Mutations in a minibinder designed against Schistocephalus solidus von Willebrand factor A domain-containing protein 5A

An exposed leucine, lying on a helix between a glutamate and two lysines, marks the site studied on von Willebrand factor A domain-containing protein 5A of Schistocephalus solidus. A 67-residue minibinder met this site with two helices and a terminal loop. All structures and binding effects described here were predicted by computation, and none was measured.

Target sequence: MDVAGNEETPKDILVSVAELQNLKGFWKLEAKLAALLDCQLDKLISSKPKKPTELEDAVWATALVVAFLKTKFADRRLEWQLMAKKAQAWLAGRLTAESSVDEVINEAAAVLVATSGPMKQKK

Starting binder sequence: GREEEEEEEEEKERLAKYIAIQIIKIVRRIREALEEGNEEGRREIKRMIRLLERLAEIYLRDPDEDD

Predicted structure:
């Protein structure tokens, strides 16, 4: 039902996240993703772990998305859990024995808390 | 050739995104049907669970494996 009186319907954040996911299960560290996470891209980039080995941008972006889903959308877990499952499987294939998927996701969660701003409302 | 491979990859990408979005919508519809609790909703839930299982299988499959 198209109602002419409503110029823009709120877009579901989970749908938007799914639209950016690569078919292999990862996300790119890019401005579109930073906007969805309500973070500045430059701060997400600068927060990327470099020890013991510098993470790939996609590995960091993917950990950030999974952390975002777990922290902001815990009440809707059933809607995103397959998306996160695919992402975590991809992460497991990219990380070395020195890093665990859970550790990288936890670090990403801490970064999201530290860098998240208030929701911006565009007029 | 190379053009055909790129078209196949784009089609796989579109399909994967579509499936991911459908999974979100199906889970949301299941939640709504559970809250309604009527007979039509219960039958719909059974159909949606079967569809969800099939979509999840396709969605989680490695896109680089054809066989």
């Amino acid at each position: 039902m198209d109602v002419a009186g409503n110029e823009e319907t709120p877009k579901d954040i989970l749908v938007s996240v799914a639209e950016l996911q690569n078919l292999k299960g990862f996300w790119k560290l890019e401005a579109k993703l930073a906007a969805l996470l309500d973070c500045q891209l430059d701060k997400l980039i600068s927060s990327k772990p470099k020890k013991p080995t510098e993470l790939e941008d996609a590995v960091w972006a993917t950990a950030l998305v999974v952390a975002f889903l777990k922290t902001k959308f815990a009440d809707r877990r059933l809607e995103w859990q397959l998306m996160a499952k695919k992402a975590q499987a991809w992460l497991a294939g990219r990380l070395t024995a020195e890093s665990s998927v859970d550790e990288v996701i936890n670090e990403a969660a801490a970064v999201l808390v530290a860098t998240s701003g208030p929701m911006k409302q565009k007029k | 050739g190379r053009e055909e491979e790129e078209e196949e990859e784009e089609e796989k990408e579109r399909l994967a995104k579509y499936i991911a979005i459908q999974i979100i919508k199906i889970v949301r519809r299941i939640r709504e049907a559970l809250e309604e609790g009527n007979e039509e909703g219960r039958r719909e839930i059974k159909r949606m669970i079967r569809l969800l299982e099939r979509l999840a299988e396709i969605y989680l499959r490695d896109p680089d494996e054809d066989d």

Each step mutated the best binder so far, called the template.

1. Ile24Arg replaced a first-helix residue that rested against target Leu14, Val15 and Glu79. The variant ranked far worse, and no reliable complex was predicted. A long, charged side chain probably could not be buried against the two aliphatic residues.

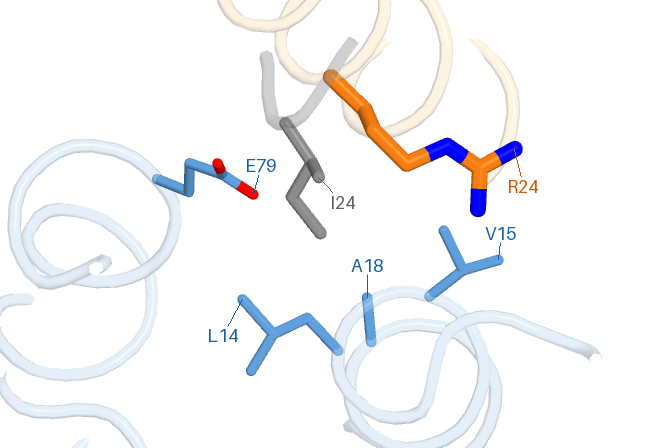
Ile24Arg overlaid on the template pose near target Leu14, Val15 and Glu79, with the old side chain gray, the new one orange and target residues blue. Only one of the repeated predictions is pictured each time, with dashes for its possible hydrogen bonds; only those that persist from model to model count as bonds in the text.

2. Leu60Gln altered a second-helix residue that lay against target Lys85 and Lys86. The ranking was about the same, and the template was kept. Gln60 donated a hydrogen bond to the backbone of Leu82, the target's exposed leucine, perhaps offsetting the lost packing and a lost salt bridge between binder Arg31 and target Glu79.

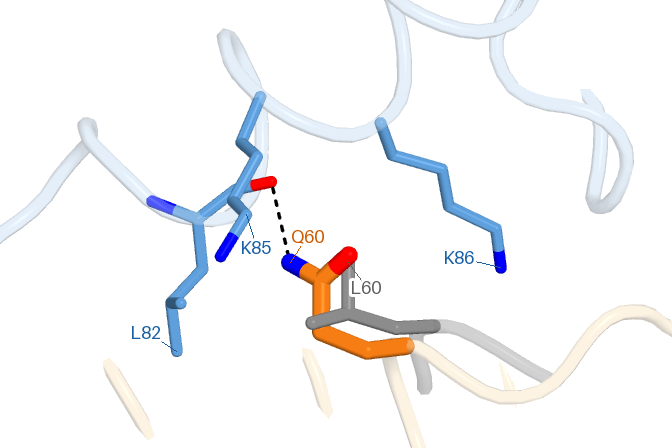
Leu60Gln beside target Leu82, Lys85 and Lys86.

3. Tyr59Ile removed a second-helix ring that contacted target Leu82, Met83 and Lys86; the tyrosine also formed hydrogen bonds to Gln21 and, through its backbone, to Lys86. This design ranked far worse and could not be placed with confidence. The shorter, branched isoleucine probably could not cover the same surface.

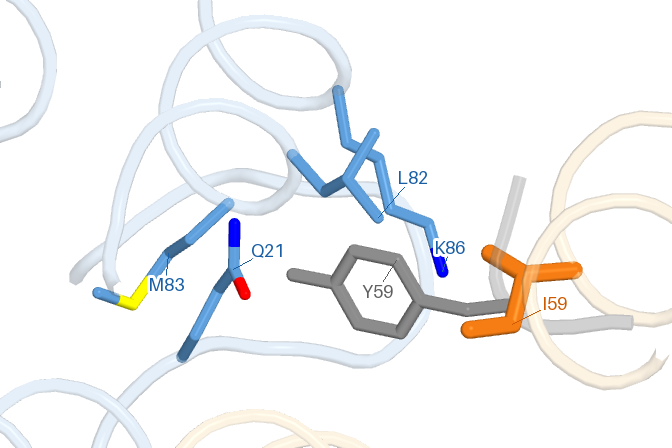
Tyr59Ile overlaid on the template pose, with target Gln21, Leu82, Met83 and Lys86.

4. Lys17Phe + Ala56Asp changed a lysine that leaned on target Glu19 and hydrogen-bonded to its backbone, and an alanine that grazed target Leu82. The pair ranked far worse, leaving the binding mode uncertain. Either the lost hydrogen bond or a carboxylate beside the leucine could have been responsible.

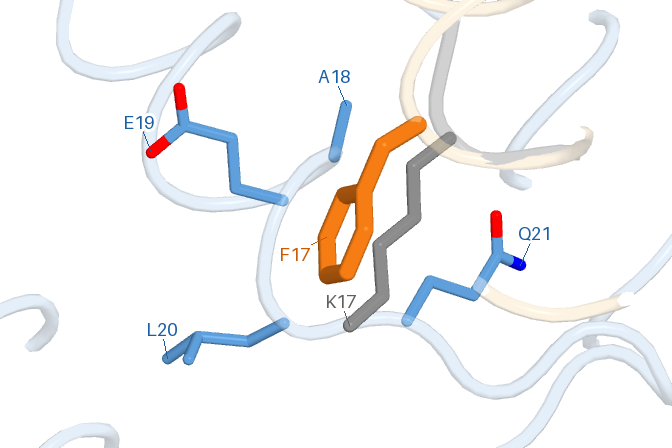
Lys17Phe overlaid on the template pose, with target Ala18 through Gln21.

5. Leu60Glu + Asp64Ile replaced the leucine against target Lys85 and Lys86 and a loop aspartate paired with target Lys24. The ranking hardly moved, and neither mutation was retained. Glu60 formed a salt bridge with Lys85 and touched Leu82, while Ile64 lay against Lys24. Binder Ala16 and Ile23 lost their target contacts, so gains and losses may have cancelled.

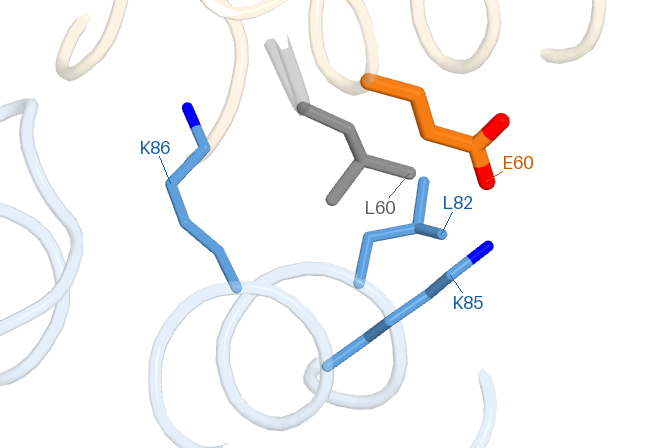
Leu60Glu beside target Leu82, Lys85 and Lys86.

6. Leu60Asp put a shorter acid in place of the same leucine. It ranked worse, although Asp60 also formed a salt bridge with target Lys85. Unlike glutamine and glutamate, it did not reach target Leu82, suggesting that charge pairing alone could not replace the leucine's packing.

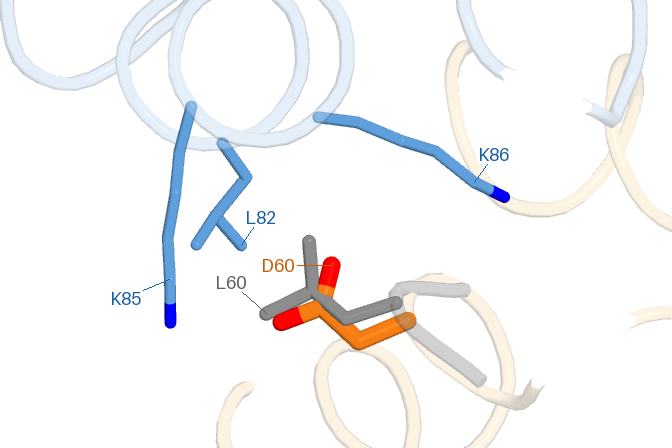
Leu60Asp beside target Leu82, Lys85 and Lys86.

7. Val27Ala trimmed a first-helix side chain facing target Leu78 and Glu79. The variant ranked better and became the template. Ala27 kept both contacts, while binder Arg28 gained packing against Glu79 and binder Ile30 against Leu78. The smaller residue probably let the helix settle closer.

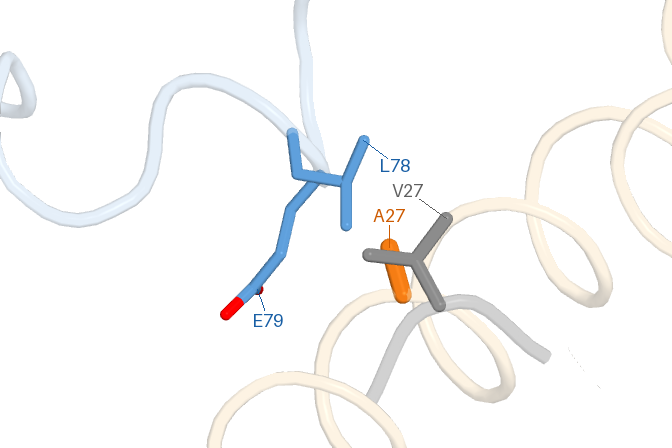
Val27Ala beside target Leu78 and Glu79.

8. Lys25Phe changed a first-helix residue with no persistent target contact. The result ranked far worse and yielded no dependable pose. The interface contacts did not explain this loss.

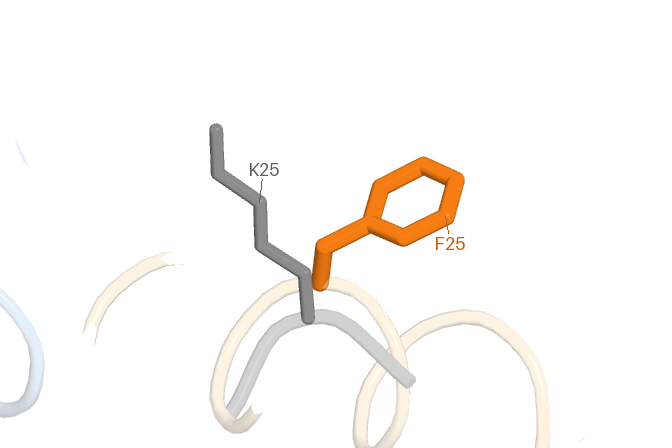
Lys25Phe overlaid on the template pose, with no target residue near enough to draw.

9. Glu13Met + Tyr59Gln replaced a glutamate touching target Leu23 and the ring lying over target Leu82, Met83 and Lys86. Together they ranked far worse, with no convincing placement on the target. Loss of the ring was a plausible cause given step 3, although the methionine's effect was not isolated.

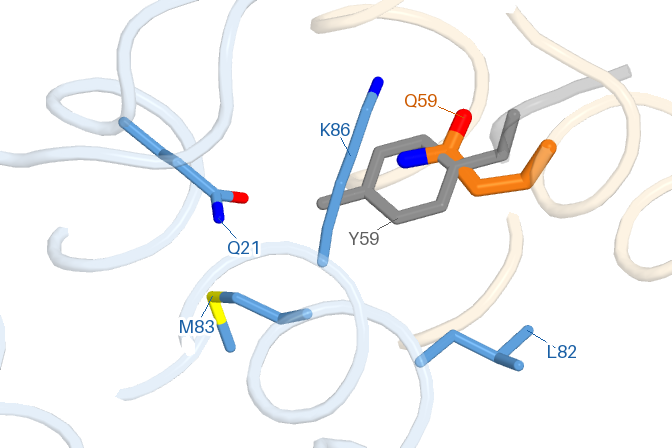
Tyr59Gln among target Gln21, Leu82, Met83 and Lys86.

10. Arg28Asp reversed the charge of a residue that formed a salt bridge with target Asp12, lay against Glu79 and approached the like-charged Arg76. The reversal ranked far worse, and its complex was uncertain. Aspartate probably gave up the arginine's reach and was repelled by the two target acids.

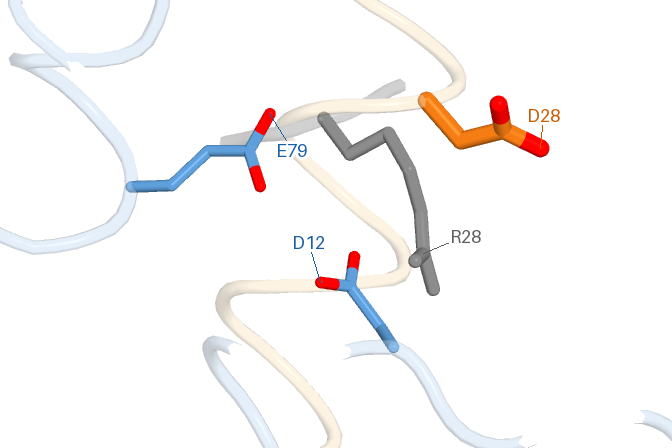
Arg28Asp overlaid on the template pose, with target Asp12 and Glu79.

11. Glu9Leu + Leu60Arg altered a glutamate that brushed target Leu23 and the leucine against target Lys85 and Lys86. This combination ranked worse. Leu9 remained marginal, and Arg60 held no lasting contact, possibly because the lysines repelled it.

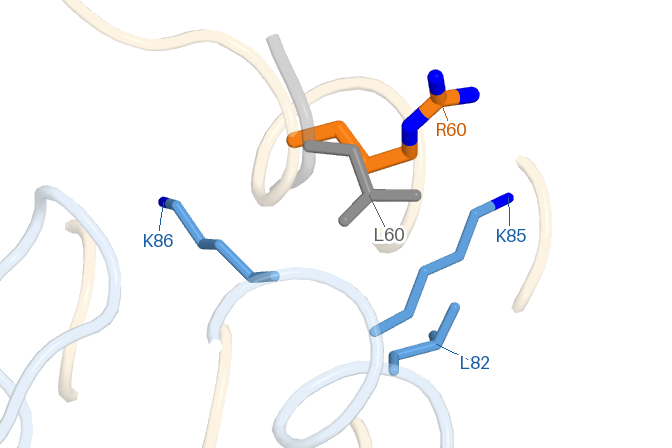
Leu60Arg with target Leu82, Lys85 and Lys86.

12. Leu52Ile + Tyr59Leu changed a second-helix contact with target Leu78 and the ring over target Leu82, Met83 and Lys86. The design ranked far worse and lacked a reliable pose. Leucine may have been another poor substitute for a flat ring, though the β-branched Ile52 could also have disturbed its helix.

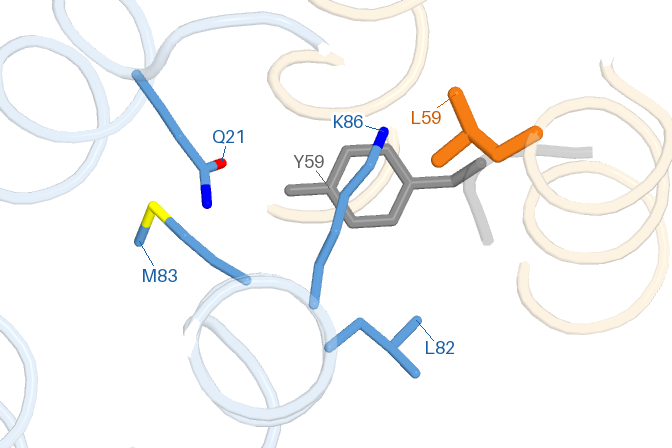
Tyr59Leu overlaid on the template pose, with target Gln21, Leu82, Met83 and Lys86.

13. Ala27Phe enlarged the residue facing target Leu78 and Glu79. It ranked worse. Phe27 touched both, but the packing gained by binder Arg28 and Ile30 in step 7 disappeared, as did that of binder Ala56 against target Leu82. The ring probably propped the surfaces apart.

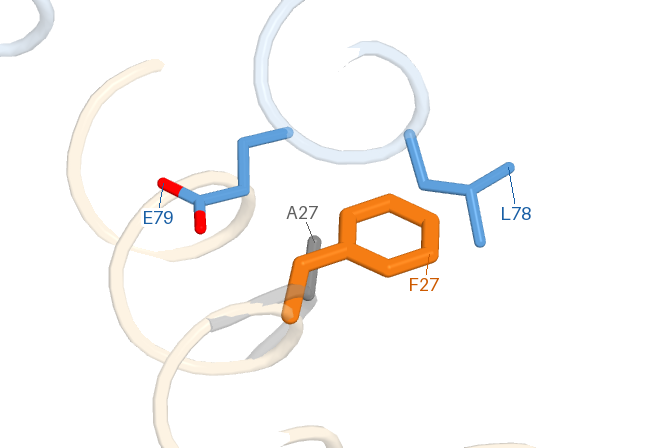
Ala27Phe beside target Leu78 and Glu79.

14. Ala16Ser added a hydroxyl to a first-helix residue touching Leu23 in a target loop. The mutation ranked better and joined Val27Ala in the template. Ser16 kept that contact, and binder Glu13 gained packing against target Asn22 and a hydrogen bond to the Leu23 backbone. The benefit may have been indirect, since the serine itself made no hydrogen bond to the target.

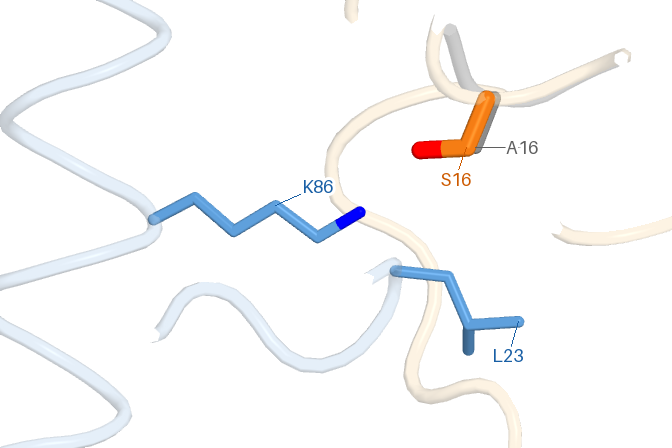
Ala16Ser with target Leu23 and Lys86.

15. Ile23Lys + Leu60Gln replaced the binder's isoleucine against target Leu82 and its leucine against target Lys85 and Lys86. The variant ranked far worse, and its pose shifted. Lys23 scarcely reached Leu82, Gln60 had no stable partner, and binder Glu13 lost its hold on the target loop; new contacts from binder Arg14, Lys17 and Ile21 did not compensate. Because Leu60Gln alone had been neutral on an earlier template, the charge beside Leu82 was the likelier cause.

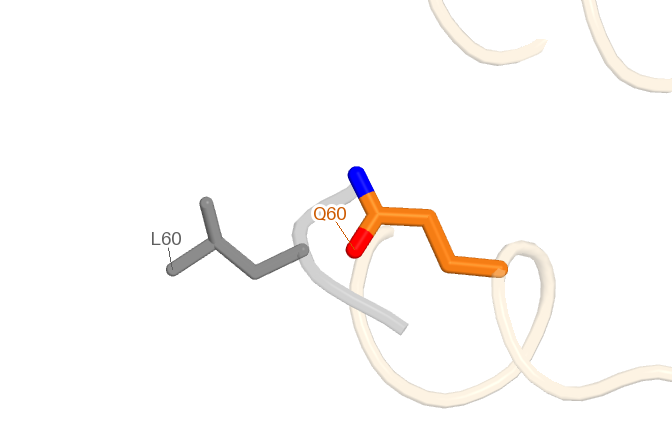
Leu60Gln with the old binder overlaid on the new pose and no target residue near enough to draw.

16. Arg31Lys + Tyr59Phe changed an arginine paired with target Glu79 and removed the tyrosine hydroxyl that bonded to target Gln21. The pair ranked better and was retained. Lys31 formed a hydrogen bond to the backbone of target Asp75 in place of the salt bridge. Phe59 kept the packing against target Leu82, Met83 and Lys86 and the backbone hydrogen bond to Lys86. The hydroxyl thus appeared dispensable, although neither mutation could be credited separately.

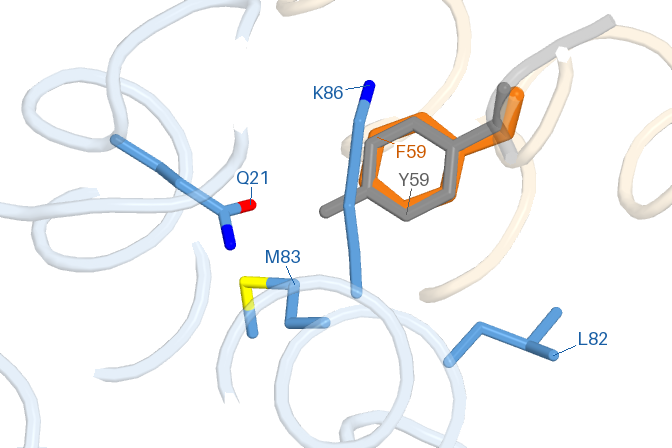
Tyr59Phe among target Gln21, Leu82, Met83 and Lys86.

The best design carried Ala16Ser + Val27Ala + Arg31Lys + Tyr59Phe. It ranked far better than the starting binder, and its interface was predicted with confidence.

Final binder sequence: GREEEEEEEEEKERLSKYIAIQIIKIARRIKEALEEGNEEGRREIKRMIRLLERLAEIFLRDPDEDD

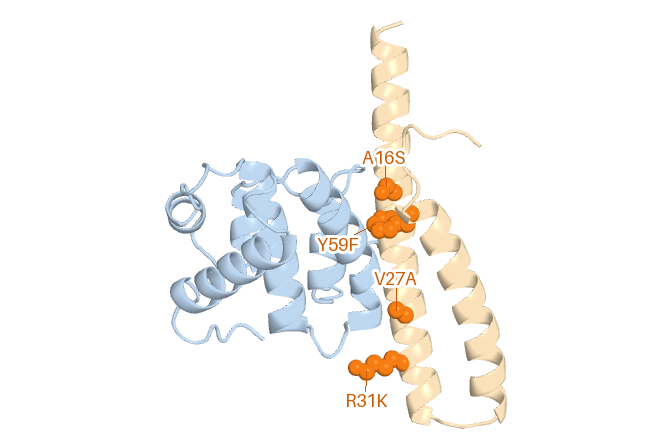
The final complex, with the target pale blue, the binder pale orange and side chains that differ from the start as orange spheres.

Overall, the predictions favored a nonpolar center on the binder: an aromatic ring at 59 over target Leu82, Met83 and Lys86, isoleucine at 24 against Leu14 and Val15, and probably a hydrophobic residue at 23 against Leu82. A small side chain at binder position 27 suited target Leu78 and Glu79. Around this center they favored binder Arg28 toward target Asp12 and Glu79, Ser16 beside target Leu23, and Lys31, tested only alongside Phe59, near target Asp75. Binder position 60 accepted leucine, glutamine or, in a double mutant, glutamate.

The predictions disfavored arginine at 24, a bulky ring at 27, aspartate at 28 or 60, every nonaromatic replacement tried at 59 and, for unclear reasons, phenylalanine at 25. The evidence against lysine at 23, arginine at 60, phenylalanine at 17 and aspartate at 56 was less direct, since it came only from paired mutations.